User: What surface does this minibinder cover on its target, a STAS-like domain-containing protein from an unclassified Clostridium?

Target: MENEIKLFDVISSNNAETPTQGDLAYNEILPIIRDFLVKEKRFYINFENINNITTAFLNNSIGKLFFELDGKKLEELMAFRGFVNQSQVKTLRHSIANAISLSRVNYKKVSN

Starting binder: MSSEKYDFSGLSEEKLEYLRKYALLPAKIIVEYYKENPPKSEEDKELLEEAEALVEFLKKRYYN

In silico complex, binder last:
Amino acid sequence: MENEIKLFDVISSNNAETPTQGDLAYNEILPIIRDFLVKEKRFYINFENINNITTAFLNNSIGKLFFELDGKKLEELMAFRGFVNQSQVKTLRHSIANAISLSRVNYKKVSN
Amino acid sequence: MSSEKYDFSGLSEEKLEYLRKYALLPAKIIVEYYKENPPKSEEDKELLEEAEALVEFLKKRYYN
């Protein structure tokens, strides 16, 4: 039996876009994920049937887990699967670029 | 320093917490996506490399 949370089943929508959706998803998945961590079971967040996803949704749904639960166990046990298209991933690249820019890290190549 | 293509080591703890809070999860998702969907363009290869560097740094700093 595979340990998996299908995001589509949690939010009943193809679009994971709003902070409110994120908060509702968080409340639903939190006790399930807490149980996985207590039992030290690996699990997957599955993105099948999600066409659009935003960082606002991710922060409020999954990101909040890192501040409520043991972040080390989350890092070790939680993984992601089920992406159906590259646009889901490309939306997330802006979050990384913005975060790096705000941190003032020079992420252009450094000559060695 | 052959491993220092992306250098995060000079950041304040506040900035590192910001990266952990807002960039770690997107970076992990990007890395895991490209494991199953190898990048084809140079732009996508650079995105993966950047995401991998960020994940590795934060994991080492906070979860190692």

Model: It covers a largely hydrophobic face formed by helices and a short strand, with charged residues around the rim. The binder's first helix lies across the target's Leu58, Ile62, Phe80 and Leu92, while its second runs past Arg93 and Ile100. All structures and outcomes here are computed, not measured.

User: What does Lys28Phe/Glu43Leu/Asp44Glu do to the starting binder?

Model: The modelled interface deteriorates, and no reliable pose emerges. Originally, Lys28 in the first helix forms a salt bridge with the target's Glu75. In the second, Glu43 pairs with Arg93 and Asp44 hydrogen-bonds to Gln86. Phenylalanine and leucine cannot form salt bridges, though no single substitution can be blamed.

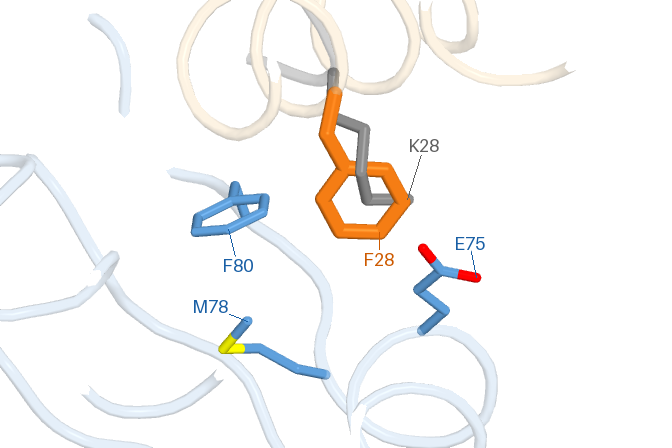
Lys28Phe near Glu75, Met78 and Phe80, with the old side chain gray, the new one orange and target residues blue. Dashes in these pictures mark polar contacts in a single prediction; the text follows the consensus of the predictions, so the two can differ.

User: And Glu32Trp, in the first helix?

Model: Predicted binding is about unchanged, so the starting design remains the incumbent. Glu32 lies against the target's Ala79 and Phe80 and hydrogen-bonds to the Phe80 backbone. Tryptophan keeps such a bond and rests on Phe80 and Arg81. Small gains and losses elsewhere may cancel.

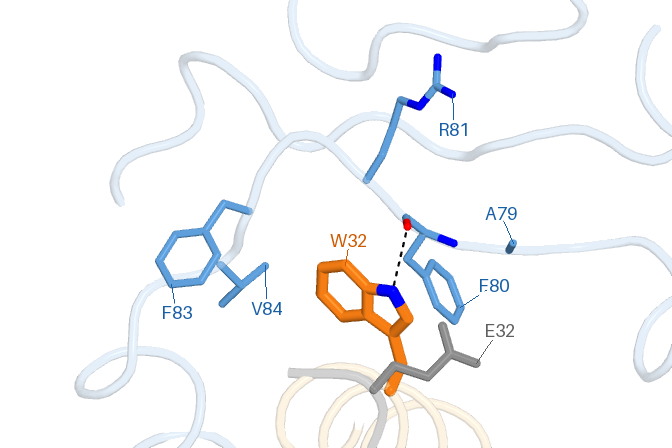
Glu32Trp beside the target's Ala79, Phe80 and Arg81.

User: How about Lys28Gln?

Model: It is less likely to bind, by the model, which cannot place it with confidence. Glutamine is polar but neutral, so it cannot reproduce lysine's salt bridge to the target's Glu75. This suggests that the charge matters, perhaps along with lysine's reach across Phe80.

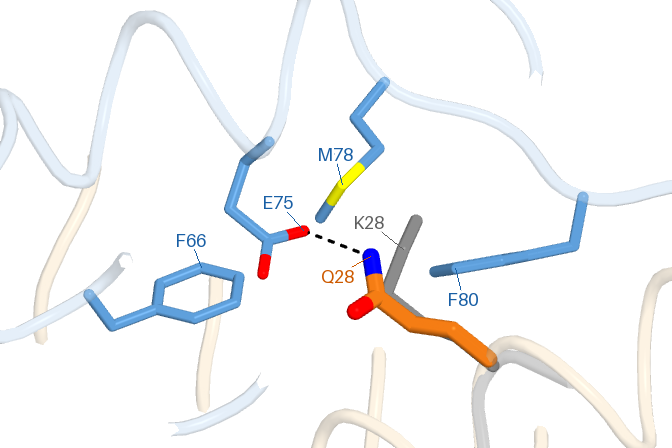
Lys28Gln with the target's Glu75 and Phe80.

User: What about Tyr63Val, in the binder's C-terminal tail?

Model: That variant is inferior by the score, and its pose is uncertain. Tyr63 lies against the target's Gly71 and Glu75. Glycine leaves an exposed patch of helix that a flat ring can cover and a short, branched valine probably cannot.

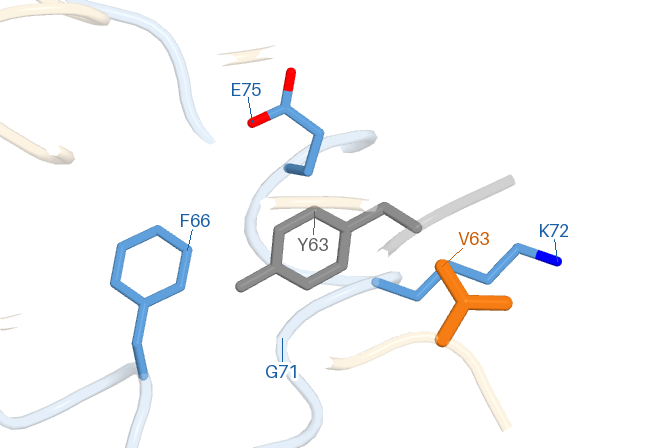
Tyr63Val near the target's Gly71 and Glu75.

User: How does Ile29Thr/Asp44Ala/Tyr63Phe fare?

Model: The combination is predicted to weaken binding and yields no dependable pose. The binder's Ile29 sits among the target's Phe47, Leu58, Phe80, Phe83 and Leu92, an oily pocket ill suited to threonine's hydroxyl. Alanine also gives up Asp44's bond to Gln86, and phenylalanine drops Tyr63's hydroxyl. Their effects cannot be separated.

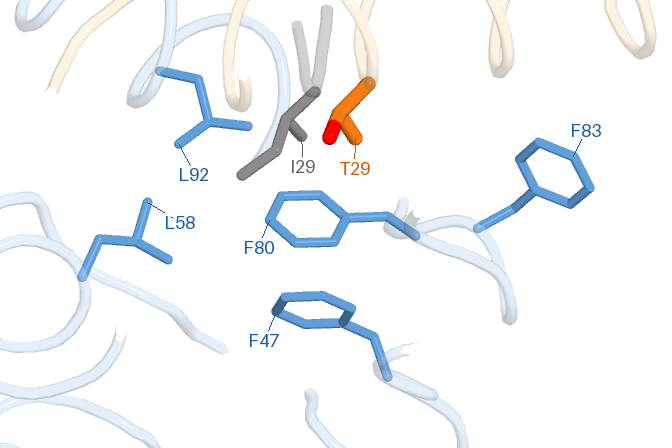
Ile29Thr among the target's Phe47, Leu58, Phe80, Phe83 and Leu92.

User: What happens with Lys21Met, in the first helix?

Model: The modelled interface deteriorates, leaving no trustworthy placement. Lys21 rests on the target's Phe67, which methionine should also manage. Losing a positive charge beside an aromatic ring might matter, but the contacts do not settle it.

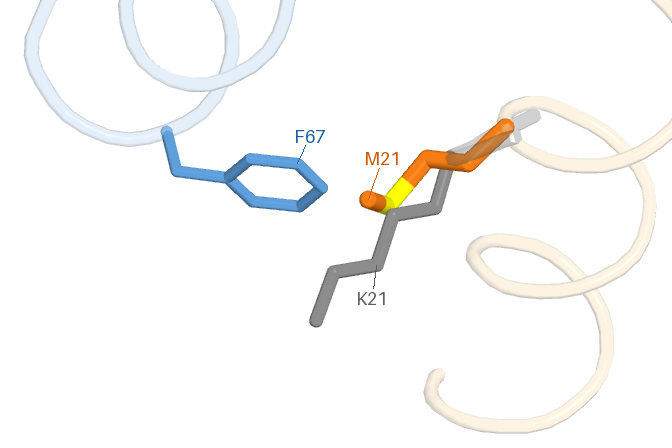
Lys21Met by the target's Phe67, with the variant laid onto the earlier pose.

User: And Lys59Asp, late in the second helix?

Model: By the score it is inferior, with no firm pose. Lys59 only grazes the target's Glu75, but aspartate could put like charges near each other. It is also a poor helix former, which may contribute.

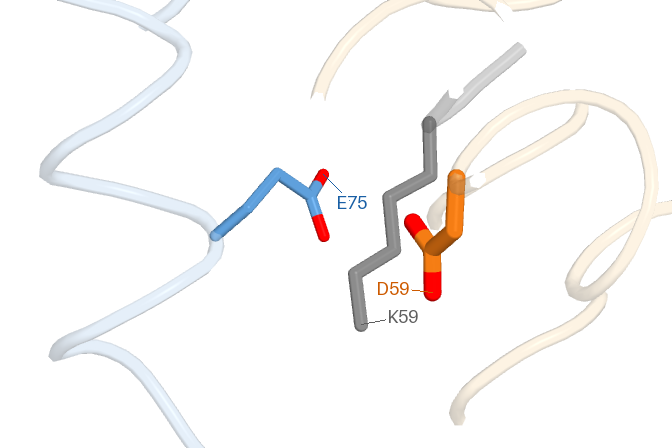
Lys59Asp near the target's Glu75.

User: What does Tyr33Val do, toward the end of the first helix?

Model: The score hardly moves, and the incumbent stays. Tyrosine touches the target's Phe83, Asn85, Gln86 and Val89, and valine retains all but Asn85. The binder's Asp44 loses its bond to Gln86, while Asn37 gains one involving backbone. A smaller hydrophobic group seems sufficient here.

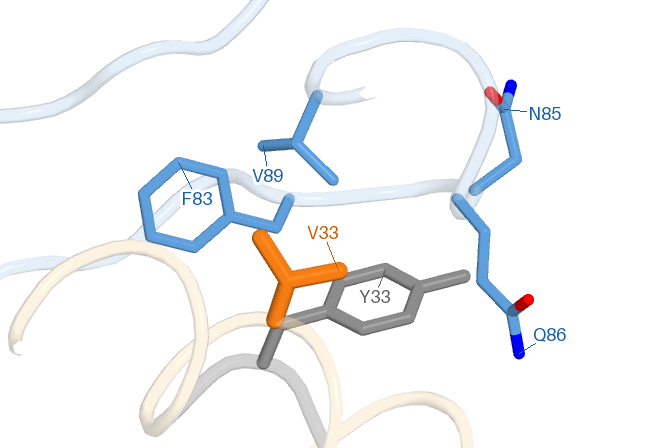
Tyr33Val beside the target's Phe83, Asn85, Gln86 and Val89.

User: And Tyr6Ile, in the N-terminal loop?

Model: The model finds it about as likely to bind as the incumbent, which stays. Tyr6 has no stable contact, whereas isoleucine reaches the target's Ile100 and Arg104. The binder's Tyr18, Leu19 and Ile30 each lose some packing, possibly offsetting that gain.

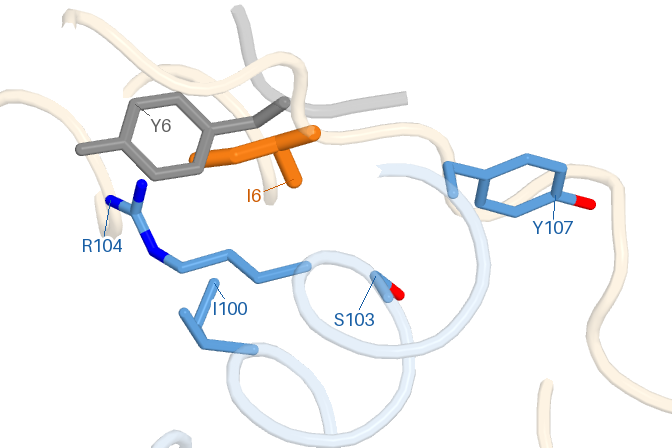
Tyr6Ile with the target's Ile100 and Arg104.

User: What about Leu25Phe, in the middle of the first helix?

Model: Binding is predicted to weaken, and the pose becomes unreliable. Leu25 fits against the target's Leu58, Ile62 and Phe80. Phenylalanine is hydrophobic too, so the likely difficulty is a rigid ring too bulky for the space.

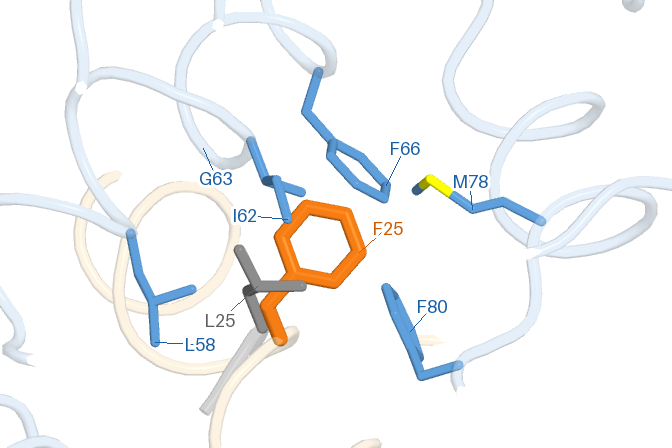
Leu25Phe facing the target's Leu58, Ile62 and Phe80.

User: How does Phe8Met, in the N-terminal loop, compare?

Model: It is less likely to bind, by the model, and has no well-defined placement. Phe8 merely brushes the target's Ile100, so direct contacts explain little. Its ring may help hold the binder's loop in shape.

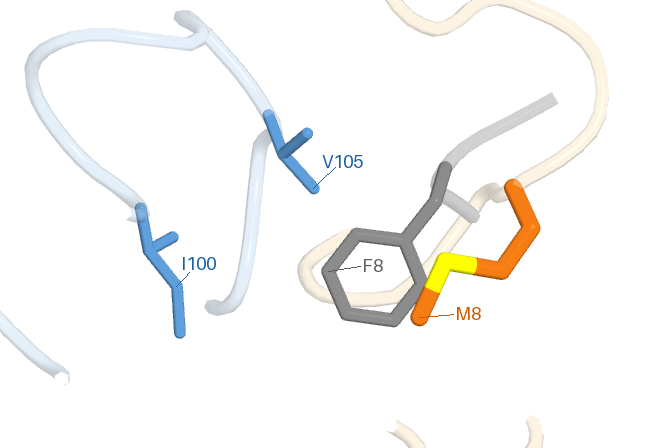
Phe8Met near the target's Ile100 and Val105, with the variant laid onto the earlier pose.

User: And Tyr63Asn?

Model: The modelled interface deteriorates, again without a settled pose. Asparagine is polar but, like valine, lacks the broad ring that covers the target's Gly71 and Glu75. Both results suggest that this position needs tyrosine's size and shape.

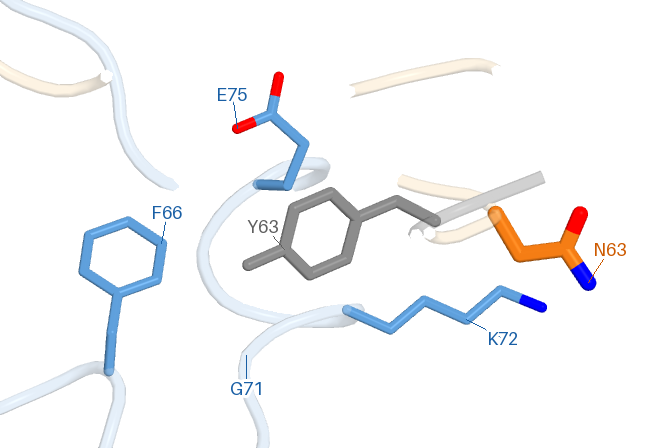
Tyr63Asn by the target's Gly71 and Glu75, with the variant laid onto the earlier pose.

User: What comes of Tyr6Phe/Glu32Trp/Glu36Gln?

Model: The modelled interface improves greatly, and this variant becomes the incumbent. The pose shifts. Unlike the tyrosine, Phe6 settles on the target's Ile100 and Arg104, and the neighboring Asp7 forms a backbone-to-backbone hydrogen bond with the target's Ser103. Trp32 spreads over Phe47, Phe80, Arg81, Gly82 and Val84, keeping the bond to the Phe80 backbone. Position 36, in the first helix, makes no lasting contact before or after.

Better anchoring at both ends of the interface is a plausible reason. However, Glu32Trp alone made little difference and the other substitutions are untested singly, so credit belongs to the set.

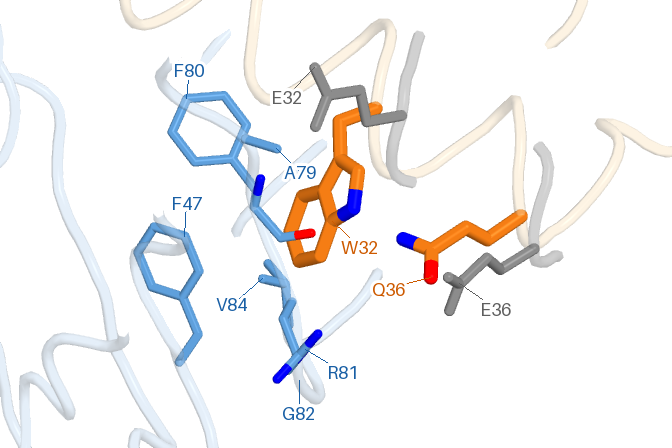
Glu32Trp and Glu36Gln, with the target's Phe47, Phe80, Arg81, Gly82 and Val84.

User: What does Leu25Val do on that background?

Model: It is predicted to strengthen binding and is carried forward. In this pose, leucine touches the target's Leu58, Ile62 and Gly63, and valine keeps these while adding Phe66. Given the earlier phenylalanine result, a compact side chain may let the helix sit more snugly.

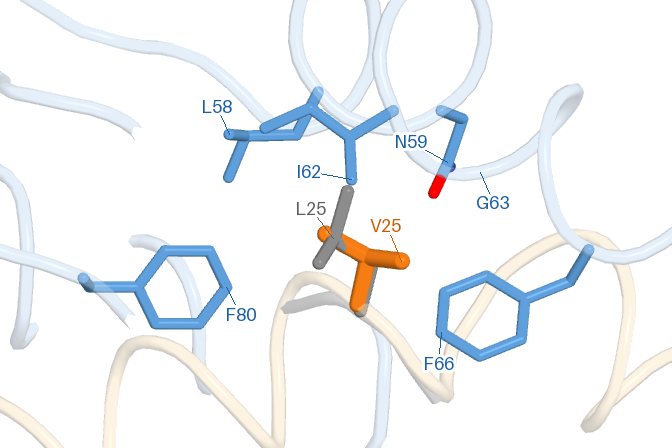
Leu25Val against the target's Leu58, Ile62, Gly63 and Phe66.

User: And Asn64Ser, at the C-terminus?

Model: The prediction is essentially level, so the incumbent stands. Both side chains only skim the target's Lys72, and the binder's Val25 loses its touch on Gly63. Exchanging small polar residues at this edge appears to matter little.

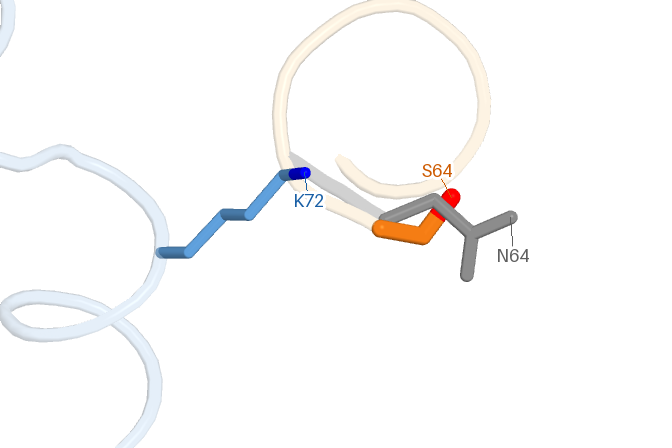
Asn64Ser near the target's Lys72.

User: What about Leu24Tyr, in the first helix?

Model: This variant is superior by the score and takes over as incumbent. Leucine contacts only the target's Phe66. Tyrosine keeps that contact and also reaches Glu75, forming a hydrogen bond, while the binder's Lys28 gains packing on Phe80. A ring tipped with a hydroxyl seems well matched to an aromatic patch beside an acid.

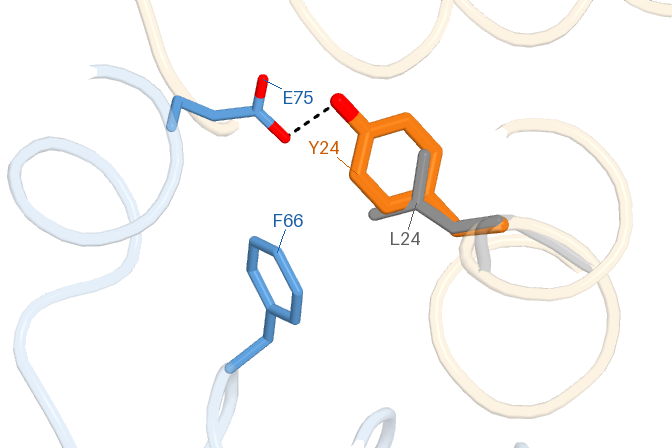
Leu24Tyr with the target's Phe66 and Glu75.

User: How does Glu4Met, near the N-terminus, fare?

Model: Predicted binding barely changes, and the substitution is not kept. Glu4 makes a backbone hydrogen bond with the target's Tyr107, whereas methionine has no persistent contact. That peripheral bond appears dispensable.

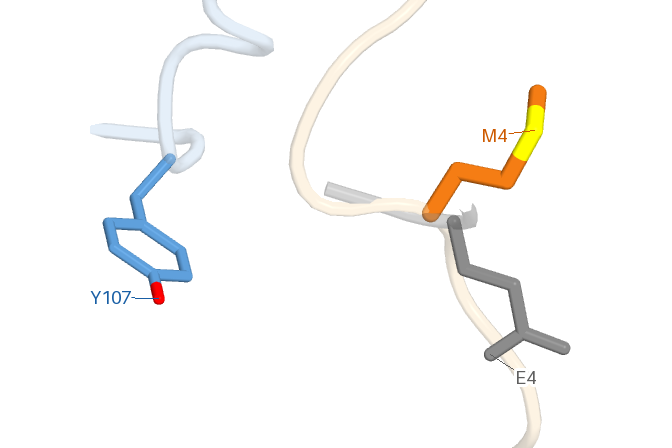
Glu4Met near the target's Tyr107.

User: And Lys15Met/Arg20Phe/Leu54Val?

Model: The modelled interface deteriorates, so the incumbent holds. In the first helix, Lys15 grazes the target's Asn98 and Leu102, and methionine only Leu102. Phe20 adds Phe66 to arginine's contact with Phe67. In the second helix, Val54 adds Ile100 to leucine's contact with Ile96. The binder's Lys28 loses Phe66, but the contacts give no clear explanation. Extra hydrophobic contact does not guarantee a better prediction.

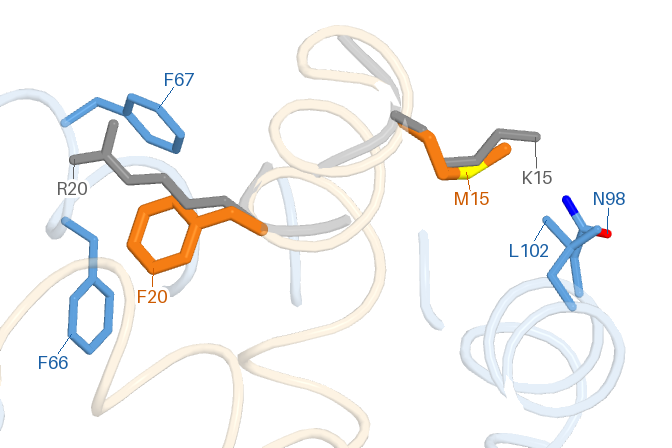
Arg20Phe and Lys15Met, with the target's Phe66, Phe67, Asn98 and Leu102.

User: What about Arg20Lys/Leu47Tyr/Tyr63Trp?

Model: It is far less likely to bind, by the model, and is set aside. Lys20 still meets the target's Phe67, and Trp63 still covers Phe66, Gly71 and Glu75. Position 47, in the second helix, keeps Arg93 but trades Lys90 for Ala97. The pose shifts, taking the binder's Phe6 off Ile100 and Arg104 and breaking Asp7's bond to Ser103, although new backbone bonds form with Arg104. The bulkier rings may displace the binder, but no substitution is isolated.

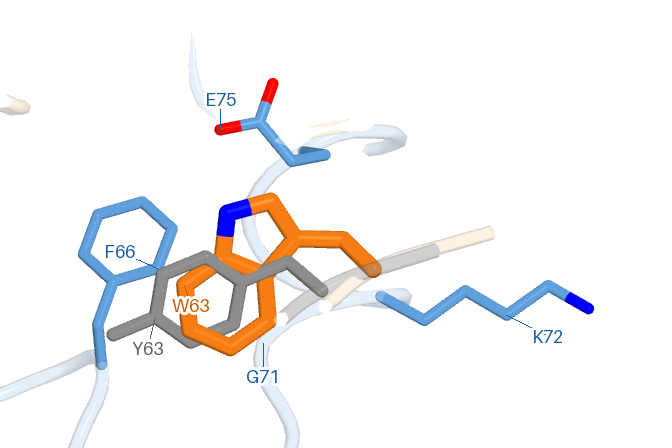
Tyr63Trp beside the target's Phe66, Gly71 and Glu75.

User: Which design comes out best, and what does this target want?

Model: The best carries Tyr6Phe/Leu24Tyr/Leu25Val/Glu32Trp/Glu36Gln. It is far superior to the start by the score, with a confidently modelled interface.

Its sequence: MSSEKFDFSGLSEEKLEYLRKYAYVPAKIIVWYYKQNPPKSEEDKELLEEAEALVEFLKKRYYN

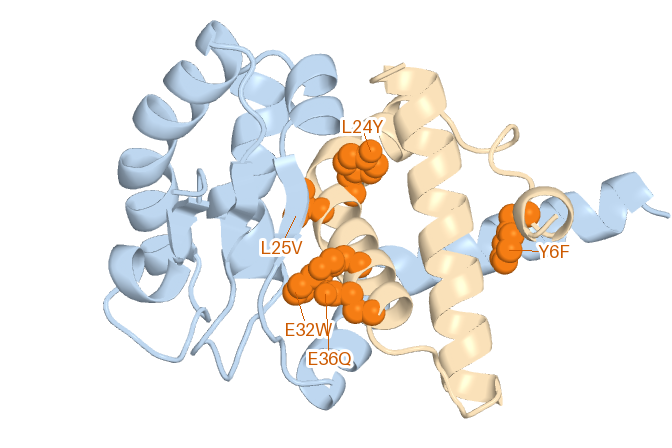
The final complex, with the target pale blue, the binder pale orange and the substituted side chains as orange spheres.

The predictions favor a hydrophobic center on the binder's first helix, with compact Val25 against the target's Leu58 and Ile62, and Ile29 among Phe47, Phe80 and Leu92. Around the target's Glu75, they favor a positive Lys28, a hydrogen-bonding Tyr24 and the ring of Tyr63. Phe6 on Ile100 and Trp32 along the Phe80 strand are favored together, in combination with Gln36. The binder's Glu46 and Glu50 complement the target's Arg93 and Arg104, though neither is varied here.

Binder positions 4, 33 and 64 appear tolerant. The predictions disfavor a bulky ring at 25, a neutral residue at 28, small side chains at 63, aspartate at 59, and methionine in place of Phe8 or Lys21.